# Editing a minibinder against adenylate kinase

The target is adenylate kinase from Actinomycetes.

Target sequence: MRVLLIGAPGAGKGTQAARIARHFGLTHISSGDLLRRHVDEGTTIGRQVAEYIDRGDLVPDAIIMDMLYKPVMAASASGGYILDGFPRTVEQAEAAYAVAGELGVQVQLAVHIEVPADELTRRLKARGRGEDDSESVITHRLKVYEDKTMPLLAYYAEREKLVTVNGGRPVDEVTWSIVVQLQRARRKHLVD

Starting binder: MDEEELEEVAEFIKHDLGGEFNIELFRRFFEEEGIDIDVDGDPDDVGRELARILREFKEYLRRQ

Predicted starting complex, target first:
């Protein structure tokens, strides 16, 4: 089972990914967590990423895919993965498919956690204590999601590889909605 | 009535209960509570019902 979680900042992707990984015996792969770990540990990848951050540049997709290669291969060999944080754009999805498809480890199904924008803003404000969580930063992050990531939903929907759940509910209800969708996908042979 | 429904609901929730899951206790709970769920229904409605059933069964287990 190889799954991608898609959702706006504050949608609960990390919480749901951990719960779903436990339920199905998957490895949770977070690109954001891996990036932070590489930077903190001063690995070769961490130093490359830090250089781009220091210049104010976006991290190239090739570096992100290089970082994800070993975790994705290991998880695919040991029960599958739930991927969070990459791909986030159609361009990234196409580039990832070109590599992962050759290896037979590509995303099989995307799960969209849908939450209304006002609920997302409320959740993000309730947790924020610094400038990174100010209202203007939150609004910018949500706009970037709408501009760059919303087209990714159409990409997977057109390929019959998208399911959507209502993320505006209690955590347990959202978890079980995702479980139901993944069990149905397995019965339809859309995932392993 | 509902052996197929019982088995389907049990399949969903047993992983969350691990060693606490007992099919005979779950059958008794399922029948006593008169659980009637369409597991092929709307996934968000089914998800809400499964969350409720698991919570109630955990409470039932504490009373046993």
């Amino acid at each position: 089972m190889r799954v991608l979680l898609i959702g706006a900042p504050g949608a609960g992707k990390g919480t749901q990914a951990a719960r779903i990984a436990r339920h199905f015996g998957l490895t949770h792969i977070s690109s954001g967590d891996l990036l932070r770990r590489h930077v903190d540990e001063g690995t070769t990848i961490g130093r490359q990423v830090a250089e781009y951050i220091d210049r104010g540049d976006l991290v190239p997709d090739a570096i992100i895919m290089d970082m994800l290669y070993k975790p994705v291969m290991a998880a695919s060999a040991s029960g599958g993965y739930i991927l969070d944080g990459f791909p986030r754009t159609v361009e990234q999805a196409e580039a990832a498919y070109a590599v992962a498809g050759e290896l037979g480890v590509q995303v099989q199904l995307a799960v969209h956690i849908e939450v209304p924008a006002d609920e997302l803003t409320r959740r993000l404000k309730a947790r924020g204590r610094g400038e990174d969580d100010s209202e203007s930063v939150i609004t910018h992050r949500l706009k970037v999601y709408e501009d760059k990531t919303m087209p990714l939903l159409a990409y997977y929907a057109e390929r019959e590889k998208l399911v959507t759940v209502n993320g505006g509910r209690p955590v347990d209800e959202v978890t079980w909605s995702i479980v139901v969708q993944l069990q149905r996908a397995r019965r339809k042979h859309l995932v392993d | 009535m509902d052996e197929e429904e019982l088995e389907e609901v049990a399949e969903f929730i047993k992983h969350d209960l691990g060693g606490e899951f007992n099919i005979e206790l779950f059958r008794r709970f399922f029948e006593e509570e008169g659980i009637d769920i369409d597991v092929d229904g709307d996934p968000d409605d089914v998800g809400r019902e499964l969350a409720r059933i698991l919570r109630e069964f955990k409470e039932y287990l504490r009373r046993q």

Every structure and binding effect described here is a computational prediction, not a measurement.

## Design 1: p.Pro43Ala

Does p.Pro43Ala improve predicted binding to the target?

Result: Yes, it is a predicted improvement.

Position 43 sits at the start of the binder's third helix, where proline and alanine both rest against target Gln181. Nearby, the salt bridge to target Arg169 passes from binder Asp44 to Asp45, and binder Arg48 comes close to that same positive charge. These contacts offer no obvious explanation, though a small residue without proline's rigid ring may let the helix settle more comfortably. The edit is carried forward.

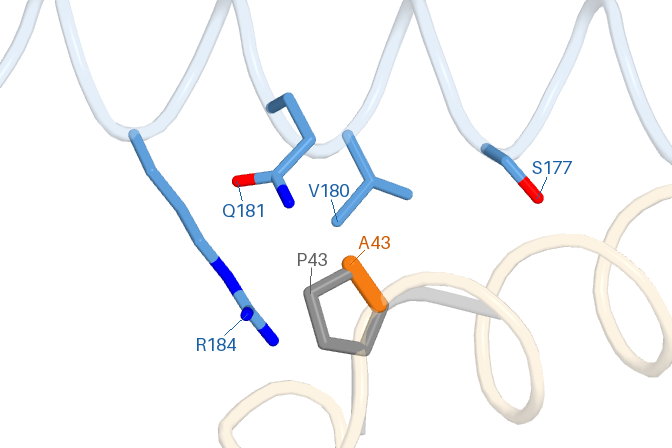
The p.Pro43Ala site beside target Ser177, Val180, Gln181 and Arg184, with the old side chain gray, the new one orange and target residues blue. Here and below, any dashes link polar atoms that lie close in one sampled model; the description keeps to bonds found in a majority of the models.

## Design 2: p.Phe12Tyr + p.Val46Leu + p.Leu54Met

Is this variant a stronger or weaker binder than the best design so far?

Result: Stronger, according to the prediction.

In the binder's first helix, Phe12 lies against target Trp176, Val179, Val180 and Gln183, whereas tyrosine keeps only Val180 and Gln183. In the third helix, the larger Leu46 still meets target Val180, and Met54 takes over leucine's contact with Trp176. Binder Asp16 also gains contact with target His23, and binder Ala43 with Val180.

The new side chains may fit this greasy surface better, but none can be credited individually. All three are kept.

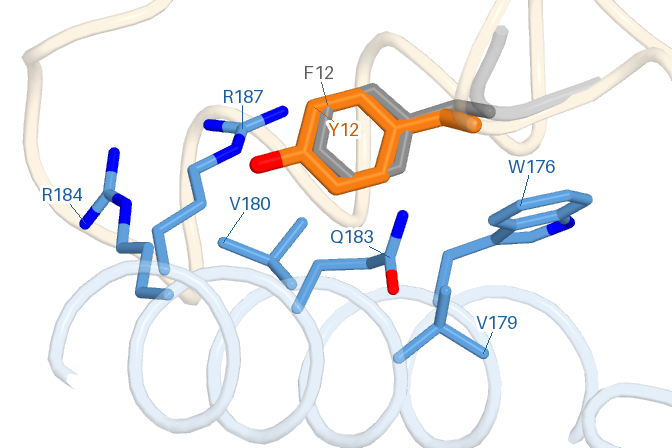
The p.Phe12Tyr site with target Trp176, Val179, Val180, Gln183 and Arg187.

## Design 3: p.Ile13Ala + p.Asp44Glu

Is this pair predicted to bind the target more strongly?

Result: No, it appears to bind much more weakly.

Binder Ile13, in the first helix, leans on target Trp176, and alanine loses that contact. In the third helix, binder Asp44 touches target Val165 and hydrogen bonds to the Asn166 backbone, to Ser177 and, through its own backbone, to Arg169. Glutamate retains only Asn166 as a partner.

Binder Tyr12 and Ala51 move onto Trp176, evidently without making up the loss. Either less hydrophobic cover or an acid too long for its polar niche could be responsible. Both edits are dropped.

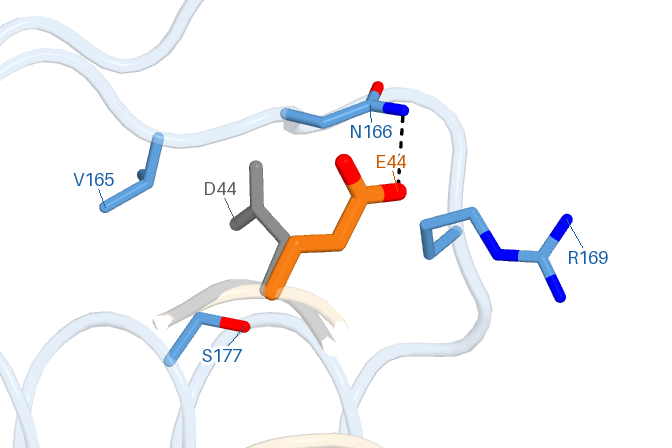
The p.Asp44Glu site among target Val165, Asn166, Arg169 and Ser177.

## Design 4: p.Glu11Asp + p.Leu46Val + p.Leu50Tyr

After these edits, how well does the binder bind?

Result: Probably far less well than before.

Binder Glu11, in the first helix, only grazes target Gln183, and aspartate has no lasting contact. Position 46 returns to valine and still meets target Val180. Binder Leu50, in the third helix, lies against target Trp176, while tyrosine reaches both Trp176 and Val180.

Touching more of the target need not mean fitting it better. A bulky ring with a polar tip may crowd this nonpolar spot, although the other edits could contribute. None is kept.

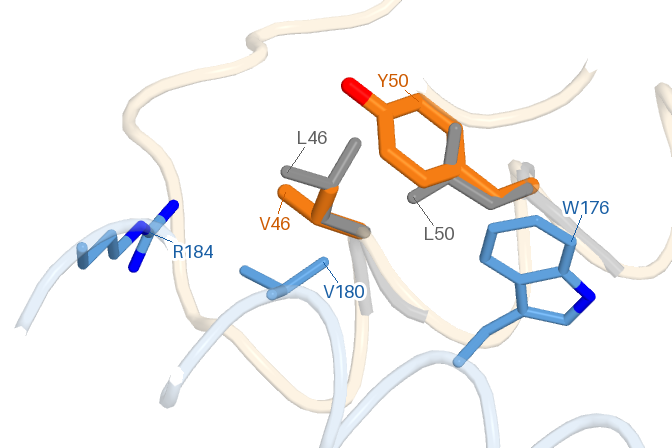
The p.Leu50Tyr and p.Leu46Val sites with target Trp176, Val180 and Arg184.

## Design 5: p.His15Pro + p.Gly41Ala

Does this pair leave predicted binding unchanged?

Result: No, predicted binding goes up.

His15, in the binder's first helix, only brushes target His23, whereas proline sits against it. Binder Tyr12 gains a backbone hydrogen bond to His23 too, and binder Asp44 recovers the Arg169 salt bridge from Asp45. In the binder's loop, Ala41 preserves glycine's backbone hydrogen bond to target Arg184.

Proline may offer His23 a snug nonpolar surface, and alanine may steady a flexible loop, but their effects cannot be separated. Both are carried forward.

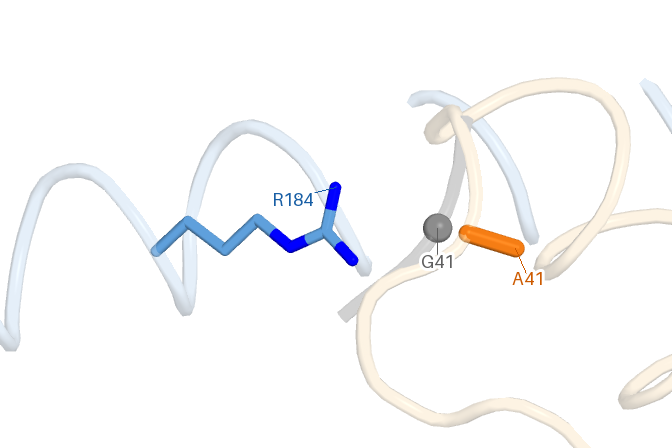
The p.Gly41Ala site beside target Arg184.

## Design 6: p.Glu11Asp + p.Leu50Lys

Does this variant represent an improvement in predicted binding?

Result: No, a large predicted regression.

In the best design so far, binder Glu11 forms a salt bridge with target Arg187. The shorter aspartate loses it and merely skims Gln183, and binder Glu8 also loses its close fit against Arg187. Lys50 still touches target Trp176, but brings a charge where leucine was purely hydrophobic.

Burying that charge is probably costly, which would fit design 4 in suggesting that position 50 favors a modest nonpolar side chain. Both designs also contain p.Glu11Asp, however, so neither isolates the cause. The pair is discarded.

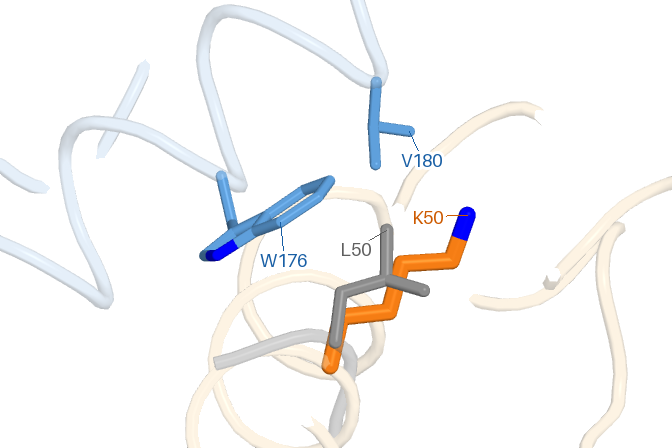
The p.Leu50Lys site with target Trp176 and Val180.

## Design 7: p.Asp16Glu

Is p.Asp16Glu a stronger or weaker binder than the best design so far?

Result: Neither, it is predicted to be about on par.

At this position in the binder's first helix, both acids hydrogen bond to target His23 and lie against His23 and Trp176. Binder Tyr12 loses its backbone hydrogen bond to His23 at no apparent cost. The site seems to have room for either length, and Asp16 stays.

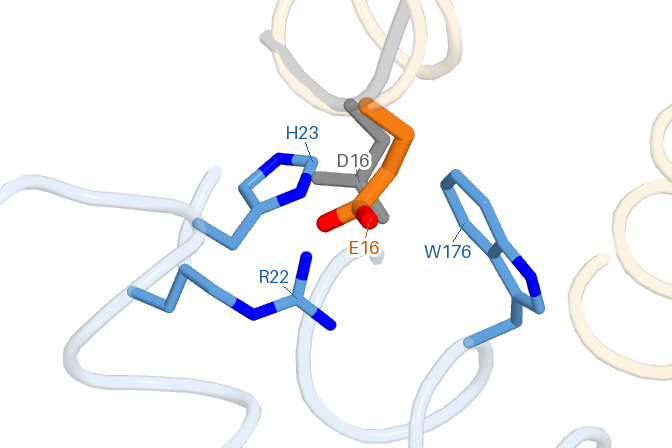
The p.Asp16Glu site near target Arg22, His23 and Trp176.

## Design 8: p.Arg48Ala

Is p.Arg48Ala predicted to bind more strongly?

Result: No, it appears comparable.

Binder Arg48, in the third helix, forms a salt bridge with target Glu173 but also sits near the like charge of target Arg169. Alanine removes both interactions while still touching Glu173, and Arg169 switches its salt bridge from binder Asp44 to Asp45. The lost attraction and the relieved repulsion may roughly cancel. Arg48 is retained.

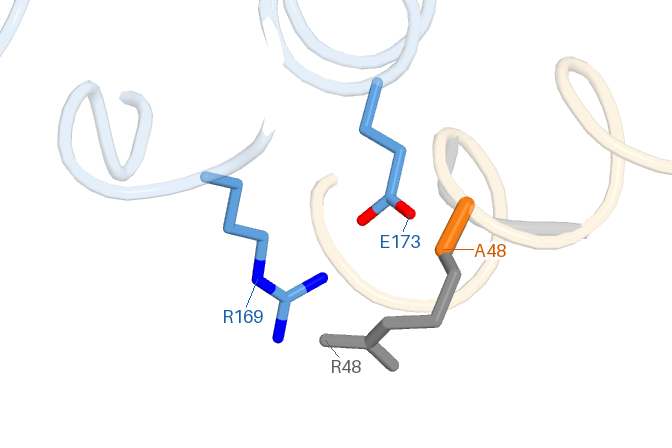
The p.Arg48Ala site with target Arg169 and Glu173.

## Design 9: p.Asp40Glu

After p.Asp40Glu, how well does the binder bind?

Result: Probably about as well as before.

This binder loop residue has only glancing contact with target Arg184, whichever acid is present. The loop holds Arg184 through the backbone of positions 39 and 41, so lengthening the side chain between them plausibly matters little. The edit is not adopted.

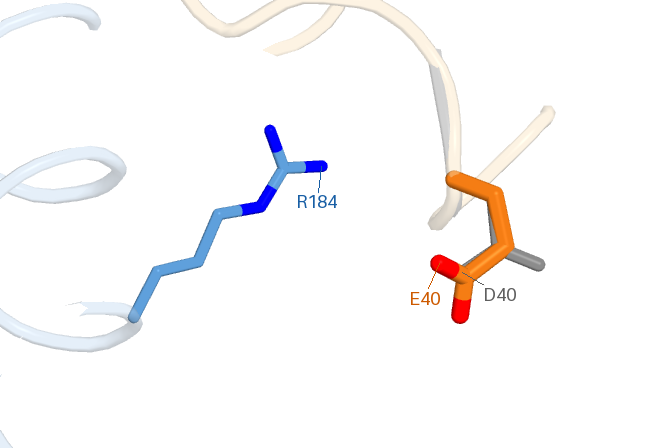
The p.Asp40Glu site beside target Arg184.

## Design 10: p.Glu11Phe + p.Ile13Val

Does this pair leave predicted binding unchanged?

Result: No, predicted binding goes down sharply.

Binder Phe11 trades the salt bridge with target Arg187 for contact with Gln183 and Arg187, and binder Glu8 no longer nestles against that arginine. Binder Val13 still reaches target Trp176, though with a carbon fewer than isoleucine.

A hydrophobic ring may suit this polar edge poorly. Alternatively, as design 3 also suggests, Trp176 may need the full bulk of Ile13. Neither edit is kept.

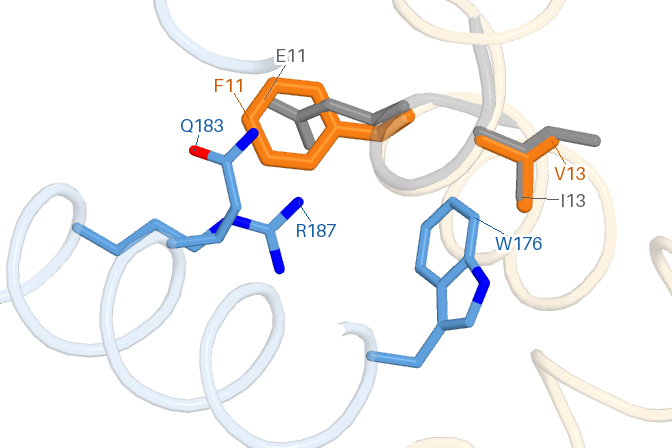
The p.Glu11Phe and p.Ile13Val sites with target Trp176, Gln183 and Arg187.

## Design 11: p.Tyr12Leu + p.Val39Asp + p.Asp40Gln

Do these edits improve predicted binding to the target?

Result: No, they bring a large predicted regression.

Binder Tyr12 lies against target Val180 and Gln183 and hydrogen bonds to Arg187. Leucine keeps Gln183 and the backbone bond to His23, but loses Val180 and Arg187. In the binder's loop, Asp39 preserves the backbone bond to target Arg184, and Gln40 remains peripheral. The Arg169 salt bridge again shifts from binder Asp44 to Asp45.

Losing tyrosine's ring and hydroxyl is a plausible cause, although a charge in place of Val39 could also unsettle the loop. All three are dropped.

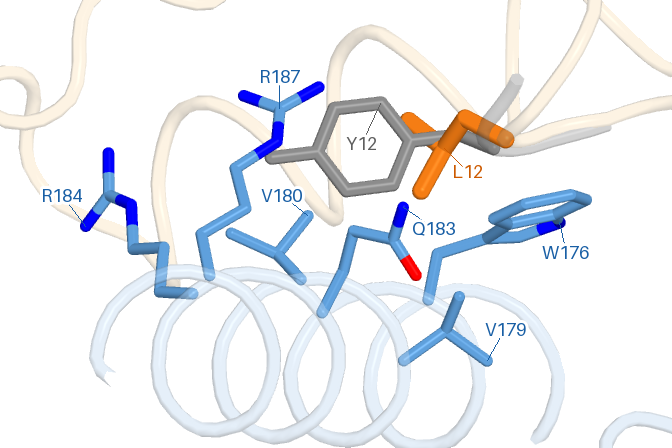
The p.Tyr12Leu site with target Trp176, Val180, Gln183 and Arg187.

## Design 12: p.Asp42Trp

Is p.Asp42Trp a stronger or weaker binder than the best design so far?

Result: Much weaker, according to the prediction.

Binder Asp42 hardly meets target Arg184, yet with tryptophan there the model cannot place the binder reliably on the target. The original contact does not explain so large an effect. Aspartate just ahead of a helix often caps it, so the edit may disturb the start of the binder's third helix. Asp42 stays.

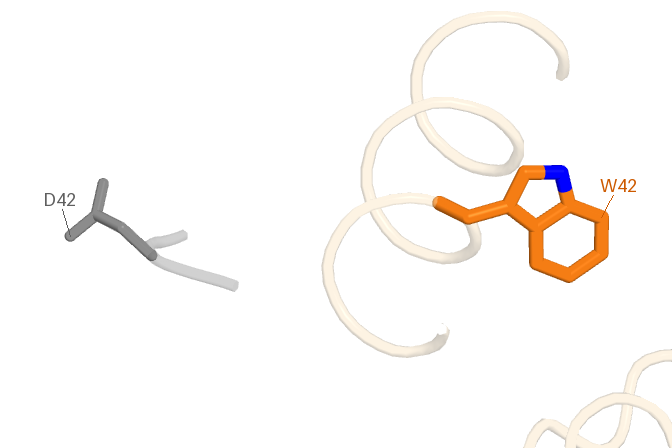
The p.Asp42Trp variant laid onto the earlier design's pose, with no target residue near enough to draw.

## Design 13: p.Ala41Trp + p.Ala43Asn + p.Gly47Val

Is this variant predicted to bind more strongly?

Result: No, it appears to bind far more weakly.

Binder Trp41 keeps the loop's backbone bond to target Arg184. Binder Asn43 gains a hydrogen bond to Arg184 but gives up alanine's backbone bond to Ser177 and its contacts with Val180 and Gln181. Gly47, in the binder's third helix, lightly skirts target Glu173, Trp176, Ser177 and Val180, whereas valine presses against them all.

Meanwhile, binder Asp16 loses Trp176, and binder Asp44 loses Asn166. The added bulk may wedge the helices apart, though no edit is tested alone. None is kept.

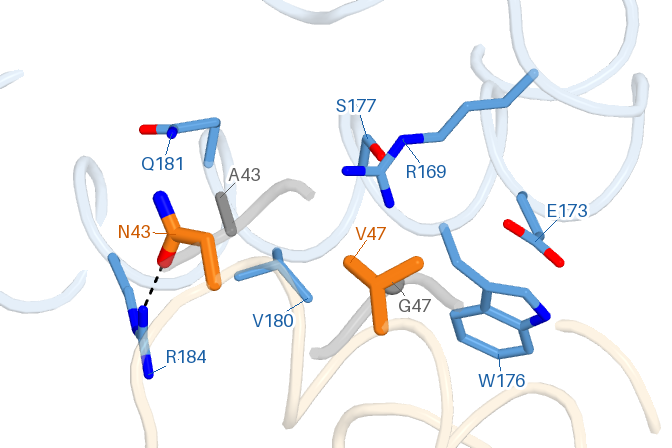
The p.Gly47Val and p.Ala43Asn sites with target Glu173, Trp176, Ser177, Val180, Gln181 and Arg184.

## Design 14: p.Glu7Arg

After p.Glu7Arg, how well does the binder bind?

Result: Probably about as well as before.

Neither residue at this position in the binder's first helix makes lasting contact with the target, which is presumably why even reversing the charge has little effect. Glu7 remains.

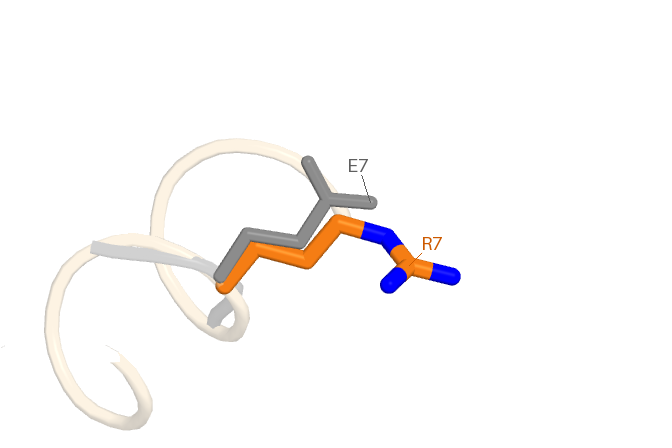
The p.Glu7Arg site, with no target residue close enough to show.

## Design 15: p.Glu11Asp + p.Asp16Glu + p.Gly19Glu

Do these edits leave predicted binding unchanged?

Result: Yes, it is predicted to be essentially unchanged.

Binder Asp11 again loses the salt bridge to target Arg187. Binder Glu16 keeps its contacts with target His23 and Trp176, while binder Tyr12 loses its backbone bond to His23. Loop position 19 stays clear of the target.

Unless the other edits compensate, the Glu11 salt bridge is dispensable, which points toward position 50 as the likelier problem in designs 4 and 6. The best design so far stands.

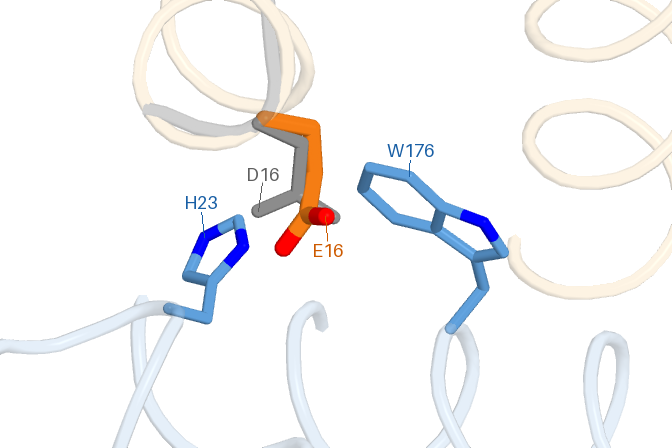
The p.Asp16Glu site with target His23 and Trp176.

## Design 16: p.Asp16Glu + p.Asp36Glu + p.Lys58Arg

Does this variant represent an improvement in predicted binding?

Result: No, predicted binding is neither better nor worse.

Binder Glu16 keeps the hydrogen bond to target His23 and the contact with Trp176, though it no longer lies snugly against His23. Binder positions 36, in the loop, and 58, in the third helix, have no steady target partner before or after. These swaps preserve charge and seem easily tolerated, but are not adopted.

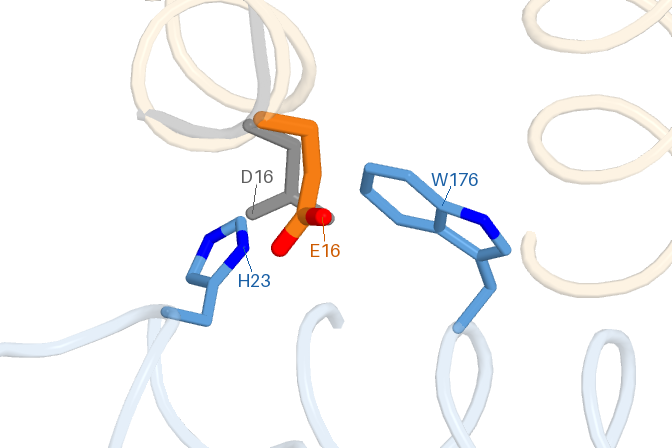
The p.Asp16Glu site beside target His23 and Trp176.

## Design 17: p.Glu8Lys + p.Ala43Leu + p.Leu50Pro

Is this variant a stronger or weaker binder than the best design so far?

Result: It is predicted to be much weaker.

No dependable binding arrangement emerges, so only the old contacts can guide us. Binder Glu8 forms a salt bridge with target Arg187, which lysine would repel. Binder Ala43 fits closely against target Ser177, Val180 and Gln181, where leucine may be too large. Binder Leu50 covers target Trp176 from mid-helix, where proline would likely distort the backbone. Any of these could be responsible, and all are discarded.

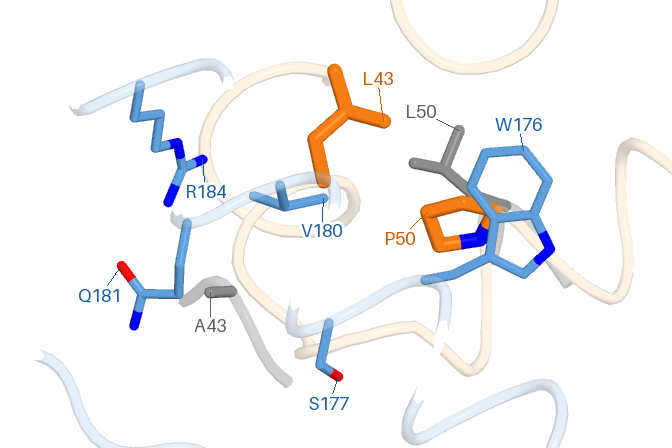
The p.Ala43Leu and p.Leu50Pro sites laid onto the earlier design's pose, with target Trp176, Ser177, Val180, Gln181 and Arg184.

## The best design overall

Design 5 finishes on top, carrying p.Phe12Tyr + p.His15Pro + p.Gly41Ala + p.Pro43Ala + p.Val46Leu + p.Leu54Met. It is predicted to bind far better than the starting binder, with a confidently modelled interface.

Final binder: MDEEELEEVAEYIKPDLGGEFNIELFRRFFEEEGIDIDVDADADDLGRELARIMREFKEYLRRQ

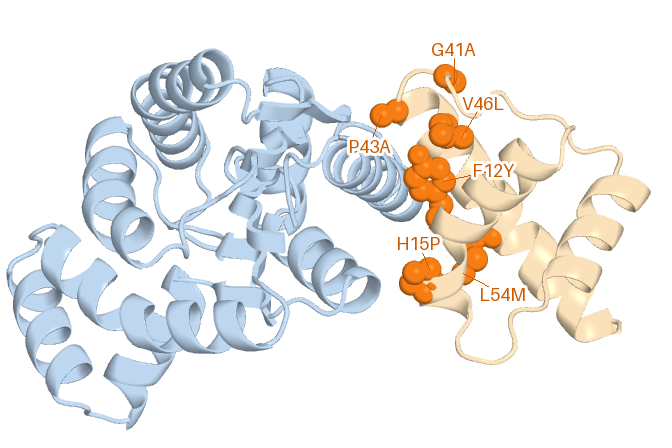
The whole final complex, with the target pale blue, the binder pale orange and side chains that differ from the start as orange spheres.

## What this target wants

The predictions favor hydrophobic cover for target Trp176 and Val180, supplied by binder Ile13, Leu46, Leu50, Ala51 and Met54, together with the ring of Tyr12. They favor small residues, binder Ala43 and Gly47, where the third helix approaches the target closely.

Around this core, the favored design places Asp44 among target Asn166, Arg169 and Ser177, and offers the backbone of positions 39 and 41 to Arg184. Pro15 and an acid of either length at 16 meet target His23, while Glu8 and Tyr12 engage Arg187. The salt bridges from binder Glu11 and Arg48 appear optional.

The predictions disfavor tryptophan at binder position 42. With less certainty, since these edits came in groups, they also argue against shrinking Tyr12 or Ile13, lengthening Asp44, adding bulk at 43 or 47, and replacing Leu50 with tyrosine, lysine or proline.